Substitutions in an antibody Fv modelled against a DUF503 domain-containing protein

The target was a DUF503 domain-containing protein from the Terrabacteria group, or possibly one domain of it.

Target sequence: MVIGVCTLELSLPAATSLKDKRQVIKSLMARLRNEFNISVAEVGAQDQKQWAVVGVACVSSDRDYAHGLLSHVVNWVQHNRLDCDLADYQVQIM

Starting Fv, with the heavy chain (HC) and light chain (LC) each numbered sequentially: VH: QVQLVQSGAEVKKPGASVKVSCKASGYFFLSSIMNWMRQAPGQGLEWMGWIDAYDDTTTYADKFQGRVTFTLDTSISTAYMELSRLRSDDTAVYYCARSHLYVIYQYLVYWGQGTLVTVSS VL: DVVMTQSPLSLPVTLGQPASISCRSSQSLLDSNGVSLLHWYLQKPGQSPQLLIYLASDRYSGVPDRFSGSGSGTDFTLKISRVEAEDVGVYYCMQSLELPFTFGQGTKLEIK

Predicted complex (target, then binder):
Amino acid sequence: MVIGVCTLELSLPAATSLKDKRQVIKSLMARLRNEFNISVAEVGAQDQKQWAVVGVACVSSDRDYAHGLLSHVVNWVQHNRLDCDLADYQVQIM
Amino acid sequence: QVQLVQSGAEVKKPGASVKVSCKASGYFFLSSIMNWMRQAPGQGLEWMGWIDAYDDTTTYADKFQGRVTFTLDTSISTAYMELSRLRSDDTAVYYCARSHLYVIYQYLVYWGQGTLVTVSS
Amino acid sequence: DVVMTQSPLSLPVTLGQPASISCRSSQSLLDSNGVSLLHWYLQKPGQSPQLLIYLASDRYSGVPDRFSGSGSGTDFTLKISRVEAEDVGVYYCMQSLELPFTFGQGTKLEIK
Repeated sequence: MVIGVCTLELSLPAATSLKDKRQVIKSLMARLRNEFNISVAEVGAQDQKQWAVVGVACVSSDRDYAHGLLSHVVNWVQHNRLDCDLADYQVQIM
Repeated sequence: QVQLVQSGAEVKKPGASVKVSCKASGYFFLSSIMNWMRQAPGQGLEWMGWIDAYDDTTTYADKFQGRVTFTLDTSISTAYMELSRLRSDDTAVYYCARSHLYVIYQYLVYWGQGTLVTVSS
Repeated sequence: DVVMTQSPLSLPVTLGQPASISCRSSQSLLDSNGVSLLHWYLQKPGQSPQLLIYLASDRYSGVPDRFSGSGSGTDFTLKISRVEAEDVGVYYCMQSLELPFTFGQGTKLEIK
């Protein structure tokens, strides 16, 4: 059994309040759950108006499958029309 | 695009101090740990310590404890390393490198271009 | 401190041939999750180090698949299946299980 973890660092330059940021991030996470078989939550920068850190996790019996799934998550975030930008990411398999 | 841009080369006399800057761009500065390493000419890499950009907590390798200070200026996304009471064996290229704060395992992902510090009498 | 020992220290290789670099740690690099906190860097001539392999076997983004890492605990290997001219430089292993982080001595790869 392997666990894949992906950390997404997101920039929200248009957000004007913490409430606006939280709505954008909640919508993003709901869309990710819809598209992928993953667990997702905001894990850092909760007190920042224009930044968020979102964690993504998956479980698999196959390391390559976990890598592939998380790579597709990253690609989806990079290429979809979102109210945020992906500034950086990191994938760790354990 | 993540970038770490360091200040220029320095020539110092023994007993002086040097302060090297590392300006970060392309990521959330407060979501990182800034590491400092050095590499003496023709030698390997040596970790000097780190500073947590979120809460300013520092960890120094024992070898440098008492001579090195790491600081931050978050308003300009810049980390600083100051090494005091310089001696000739402090001649090295000094590197900053980012590791991510909100990950399970730490390692050095993005590196600055290096800053040569030469200590000569 | 955890001592990291690389071999060989000098590695001349013919273009297109495989290369293999060994790294041994003075203590196990396994954490409680069974993950080995061992990473590989390449320092090309005149450049800063760049991450190649993290957590023993994971290729960093953009690293060609001719690079592979293996091993667990105390014994680790970096392999290059077919050496190219751009692979020239000094290879370092690094452990991040314990502070201070420590590096191997480096392995200089050259084309012969």

All structures and binding effects described here were computed, and none was measured.

Step 1 combined HC I104T and HC Y110N, both in CDR-H3. I104 had formed a backbone hydrogen bond with target Q92 and rested against target M94, while Y110 had packed against target D88 and hydrogen-bonded to it. With these substitutions, the Fv was predicted to grip the target more loosely than the parent sequence (the best design so far), which was retained. T104 preserved the contacts of isoleucine, but N110 made no lasting contact. Asparagine was probably too short to reach D88, although a cost from the more polar threonine could not be excluded.

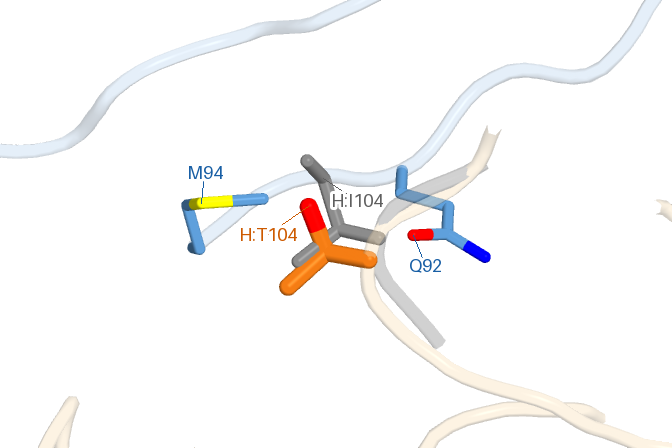
HC I104T beside target Q92 and M94, with the old side chain in gray, the new one in orange and target residues in blue. Here and below, any dashes link polar atoms that lie close in one sampled model; the discussion ignores those that don't recur across predictions.

Step 2 introduced HC S31A in CDR-H1 and HC H100P in CDR-H3. S31 had hydrogen-bonded to target E9, and H100 had hydrogen-bonded to target D88 while lying against Q90. The prediction marked the variant as strongly affinity-lowering, and it was set aside. No reliable bound structure emerged. Proline restricts the backbone and lacks an amide hydrogen, so it may have distorted CDR-H3, but this step did not separate the two changes.

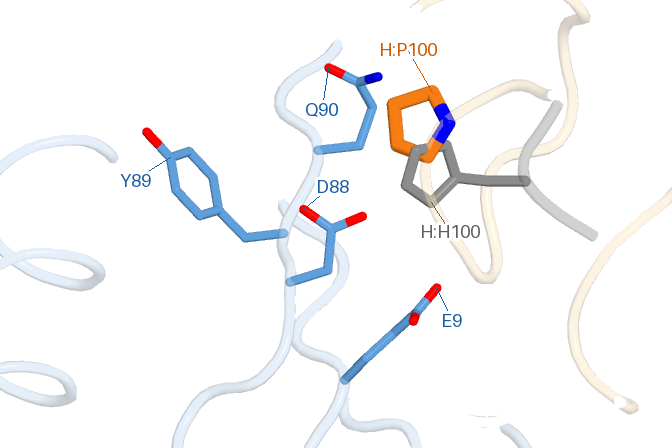
HC H100P, overlaid on the parent pose, with target E9, D88, Y89 and Q90.

Step 3 replaced two CDR-H3 tyrosines through HC Y102S and HC Y107T. Y102 had covered target G44 and V53 and made a backbone hydrogen bond with T7, and Y107 had hydrogen-bonded to target Q92. In the model, the pair rendered the Fv far less potent at binding than the parent sequence, and it was not adopted. The variant could not be placed on the target with confidence. The small hydroxyl side chains presumably supplied neither the reach nor the packing surface of tyrosine.

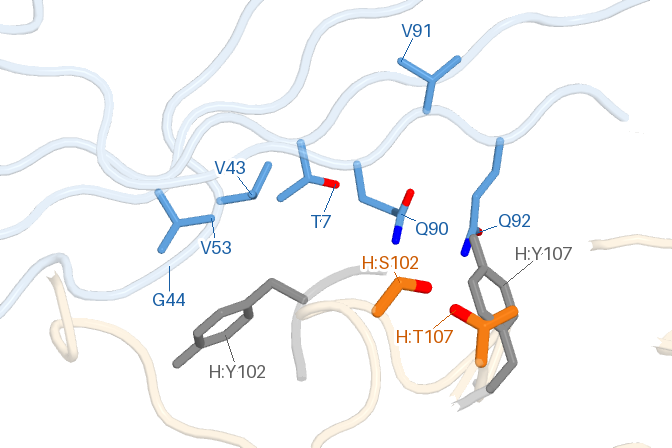
HC Y102S and Y107T, overlaid on the parent pose, with target T7, G44, V53, Q90 and Q92.

Step 4 paired HC S31A with HC Y54Q in CDR-H2. S31 had hydrogen-bonded to target E9, whereas HC Y54 had no persistent target contact. In predicted binding against the parent sequence, the advantage went to the variant, which became the new parent. A31 only grazed target E9 and V53, and Q54 did not engage the target, so the contacts did not explain the gain. The serine hydrogen bond was evidently dispensable, perhaps because it competed with water. This also made proline the likelier cause of the loss in step 2.

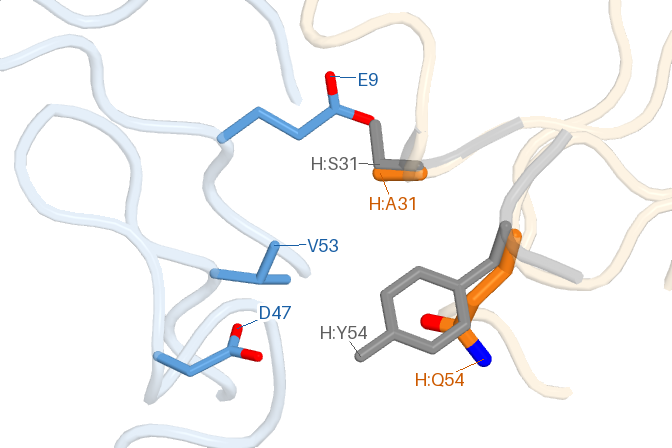
HC S31A and Y54Q with target E9, D47 and V53.

Step 5 made LC S57L in CDR-L2 and LC F101W in CDR-L3. S57 had only brushed R63, on a target helix, and F101 had no stable contact. Predicted binding rose, and both substitutions were carried forward. L57 packed against R63, while W101 remained unengaged. The neighbouring LC D58 also recovered a hydrogen bond to target H67 that had been present in the starting design. Leucine can lie along the aliphatic part of an arginine side chain and may thus have steadied CDR-L2, although an indirect contribution from tryptophan remained possible.

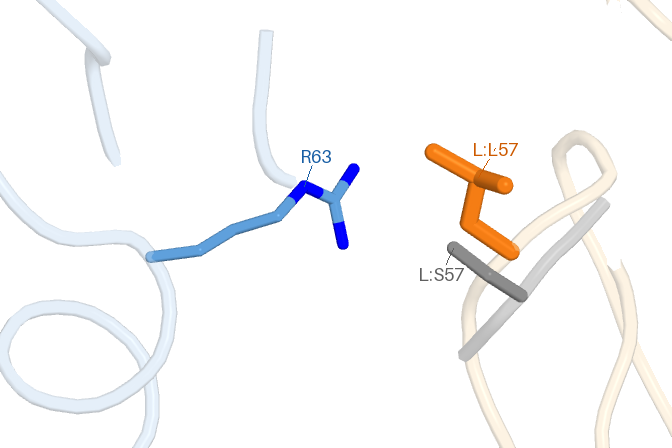
LC S57L beside target R63.

Step 6 combined HC F28Y in CDR-H1 with HC Y102S. F28 had nestled against target A45, Q48 and W51, and Y102 against target G44 and V53, with a backbone bond to T7. Once these changes were made, the Fv was expected to hold the target far more loosely than the parent sequence, and neither was kept. Y28 retained its packing and added contact with target E9, including a backbone hydrogen bond. S102 kept the T7 bond but lost the packing, and HC H100 exchanged its bond to target D88 for one to E9. As in step 3, removal of the Y102 ring was a plausible cause, though neither step isolated it.

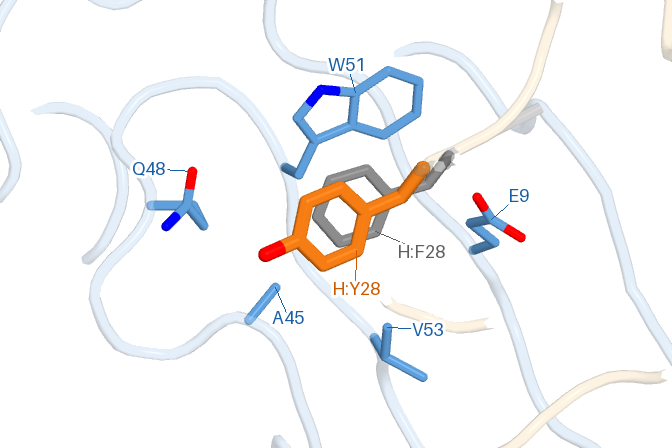
HC F28Y among target E9, A45, Q48, W51 and V53.

Step 7 introduced HC D55E in CDR-H2 and HC H100A. D55 had no regular target partner, while H100 in this parent had hydrogen-bonded to target D88 and Q90 and packed against Q90. The variant was classed by prediction as affinity-preserving, and the parent sequence stood. E55 stayed out of contact, and A100 kept only the Q90 packing. HC Y107 lost a hydrogen bond to Q90, and LC Y54 lost its packing against target V91. The histidine hydrogen bonds therefore seemed to contribute little net benefit.

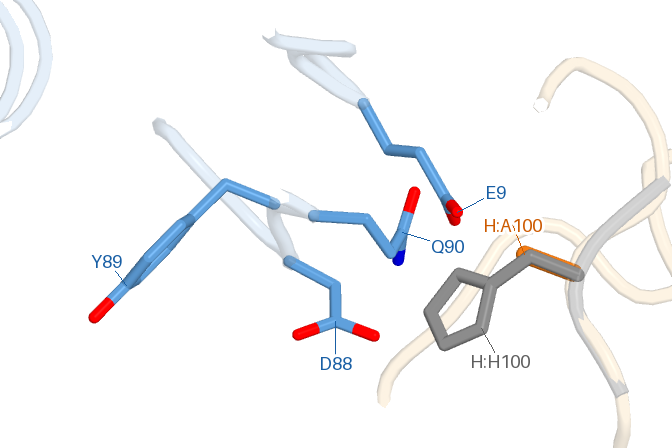
HC H100A with target E9, D88, Y89 and Q90.

Step 8 made HC D55E and HC T57E, at CDR-H2 positions that had no sustained contact with the target. The substitutions left the modelled Fv about as potent at binding as the parent sequence, and they were not carried forward. Neither glutamate engaged the target, although HC Y102 gained packing against target V43. The added negative charge probably lay too far from the interface to matter.

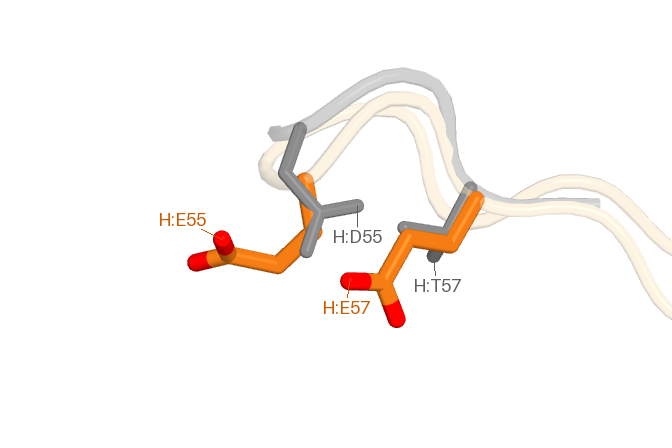
HC D55E and T57E, with no target residue near enough to be drawn.

Step 9 paired HC H100A with HC V109T in CDR-H3. H100 had bonded to target D88 and Q90, and V109 had made marginal contact with Q90. The computed comparison of binding was a tie, leaving the parent sequence in place. A100 again lay against Q90, and T109 had no stable contact. HC Y107 again lost its Q90 bond, while LC N33 gained packing against target M94. Together with step 7, this suggested that a small side chain could suffice at HC position 100.

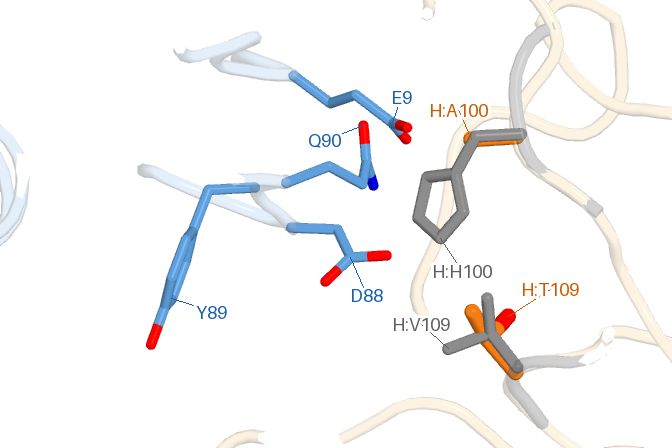
HC H100A and V109T with target E9, D88, Y89 and Q90.

Step 10 combined HC G26P in CDR-H1 with HC I104N. G26 had lightly touched target A87, and I104 had packed against target M94 with its backbone bonded to Q92. Predicted binding dropped sharply, and the variant was discarded. Its position on the target was too uncertain for contacts to be assigned. Proline may have excluded a backbone conformation open to glycine, and polar asparagine would be a poor partner for methionine. Either change could have accounted for the loss.

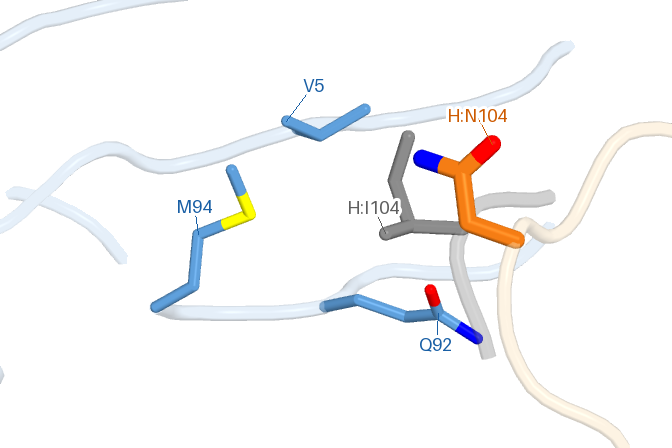
HC I104N, overlaid on the parent pose, with target V5, Q92 and M94.

Step 11 introduced HC H100R and, in CDR-L2, LC Y60E. H100 had bonded to target D88 and Q90, and Y60 had skimmed Q90. With both in place, the Fv was predicted to grip the target much more loosely than the parent sequence, which was kept. R100 formed a salt bridge with D88, hydrogen-bonded to the backbone of target Y89 and still packed against Q90, while E60 made no lasting contact. These contacts alone did not explain the loss. Arginine may have been costly to accommodate and desolvate, or glutamate may have been unfavorable near a surface that already carried acidic residues.

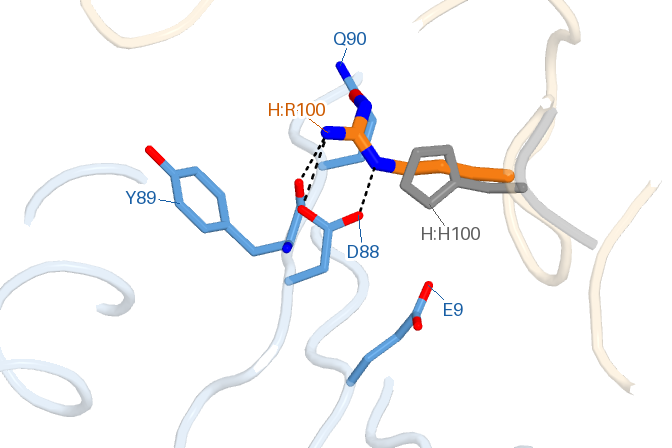
HC H100R with target E9, D88, Y89 and Q90.

Step 12 made HC R98D and HC Y107N in CDR-H3. R98 had formed salt bridges with target E9 and D88, and Y107 had hydrogen-bonded to target Q90 and Q92. The variant was annotated in the predictions as severely affinity-lowering and was not retained. No dependable model of the complex was obtained. Aspartate would put a negative charge opposite the target carboxylates, making repulsion a likely cause, and the shorter asparagine may also have failed to reach the glutamines.

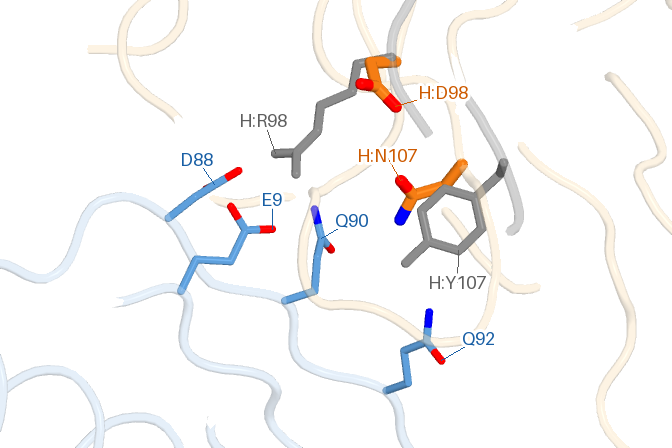
HC R98D and Y107N, overlaid on the parent pose, with target E9, D88, Q90 and Q92.

Step 13 paired HC G26E with LC V35Y in CDR-L1. G26 had grazed target A87, and V35 had rested against target M94. As modelled, the substitutions made the Fv a far less potent binder than the parent sequence, and both were dropped. The bound arrangement could not be established with confidence. Tyrosine may have been too bulky for the space beside M94. Alternatively, CDR-H1 may have needed its glycine, which was also replaced in step 10.

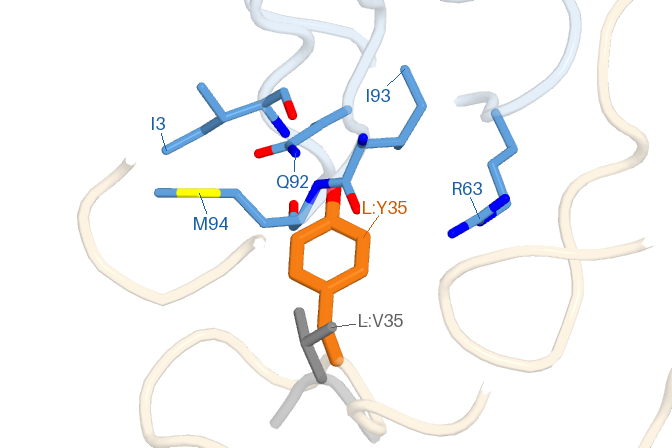
LC V35Y, overlaid on the parent pose, with target I3, R63, Q92, I93 and M94.

Step 14 combined HC Q106P in CDR-H3 with the reversion LC L57S. Q106 had no persistent target contact, and L57 had packed against target R63. In predicted binding, the advantage lay with the parent sequence, which was retained. P106 did not engage the target, and S57 scarcely reached R63. Hydrogen bonds from LC D58 to target H67 and from HC Y107 to target Q92 were lost. The result mirrored step 5 and supported a role for leucine, although proline could also have disturbed the adjacent Y107.

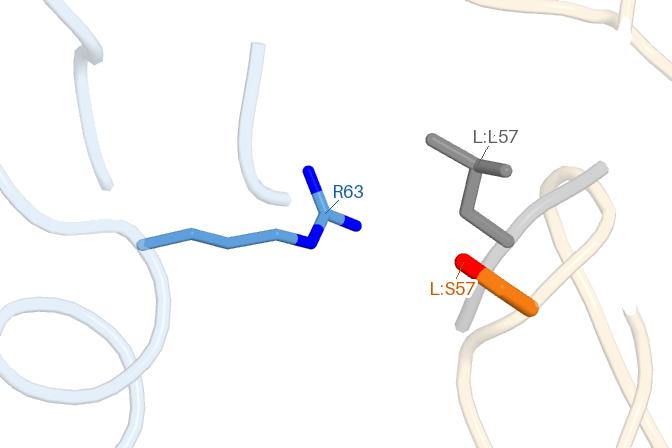
LC L57S beside target R63.

Step 15 introduced HC V103N and HC I104W in CDR-H3. V103 had lain against target Q90, and I104 against target M94, with a backbone bond to Q92. Computed binding fell steeply, and the variant was not adopted. Both new residues kept those contacts, and N103 added a hydrogen bond to target T7. However, HC Y102 lost its backbone bond to T7, and HC H100 lost its bond to target D88 and its packing against Q90. New hydrogen bonds from HC F28 and H100 to target E9, and from LC Y54 to Q90, did not compensate. Competition from asparagine for T7, or the bulk of tryptophan, may have shifted the loop out of its fit.

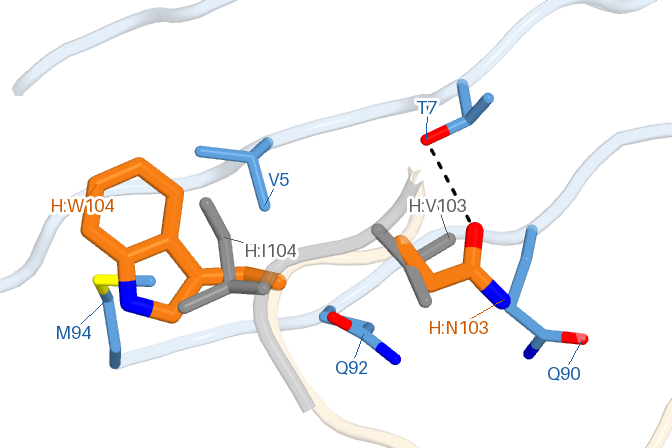
HC V103N and I104W with target V5, T7, Q90, Q92 and M94.

The best design overall was that of step 5, which carried HC S31A, HC Y54Q, LC S57L and LC F101W. It was predicted to bind far better than the starting Fv, and its interface was modelled with confidence.

Final Fv sequence: VH: QVQLVQSGAEVKKPGASVKVSCKASGYFFLASIMNWMRQAPGQGLEWMGWIDAQDDTTTYADKFQGRVTFTLDTSISTAYMELSRLRSDDTAVYYCARSHLYVIYQYLVYWGQGTLVTVSS VL: DVVMTQSPLSLPVTLGQPASISCRSSQSLLDSNGVSLLHWYLQKPGQSPQLLIYLALDRYSGVPDRFSGSGSGTDFTLKISRVEAEDVGVYYCMQSLELPWTFGQGTKLEIK

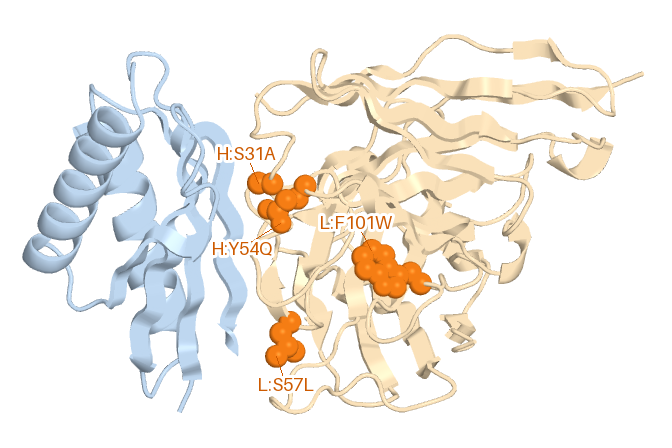
The final complex, with the target in pale blue, the Fv in pale orange and side chains that differ from the start as orange spheres.

Overall, the predictions favored a binder whose CDR-H3 lay along the target's strands, with backbone hydrogen bonds from HC Y102 to target T7 and from HC I104 and Y105 to target Q92. The preferred side chains were a positive one at HC 98 facing target E9 and D88, aromatic ones at HC 28 and 102 for the surfaces around target W51 and V53, and tyrosines at HC 107 and 110 long enough to reach target Q90, Q92 and D88. Aliphatic residues of modest size suited HC 103 against target Q90, and HC 104 and LC 35 against target M94. LC Y54 and L55 extended the interface over target V91 and Q92, while the helix bearing R63 and H67 was best served by leucine at LC 57 beside aspartate at LC 58. Because substitutions were made in pairs, these preferences remained inferences.

The predictions tolerated alanine at HC 31 and 100 and the changes tried in CDR-H2. They disfavored variants that reversed the charge at HC 98, shortened the CDR-H3 tyrosines, put proline in CDR-H3, replaced HC G26, or placed polar or bulky residues against target M94. Additional hydrogen bonds or a new salt bridge did not by themselves signal stronger predicted binding.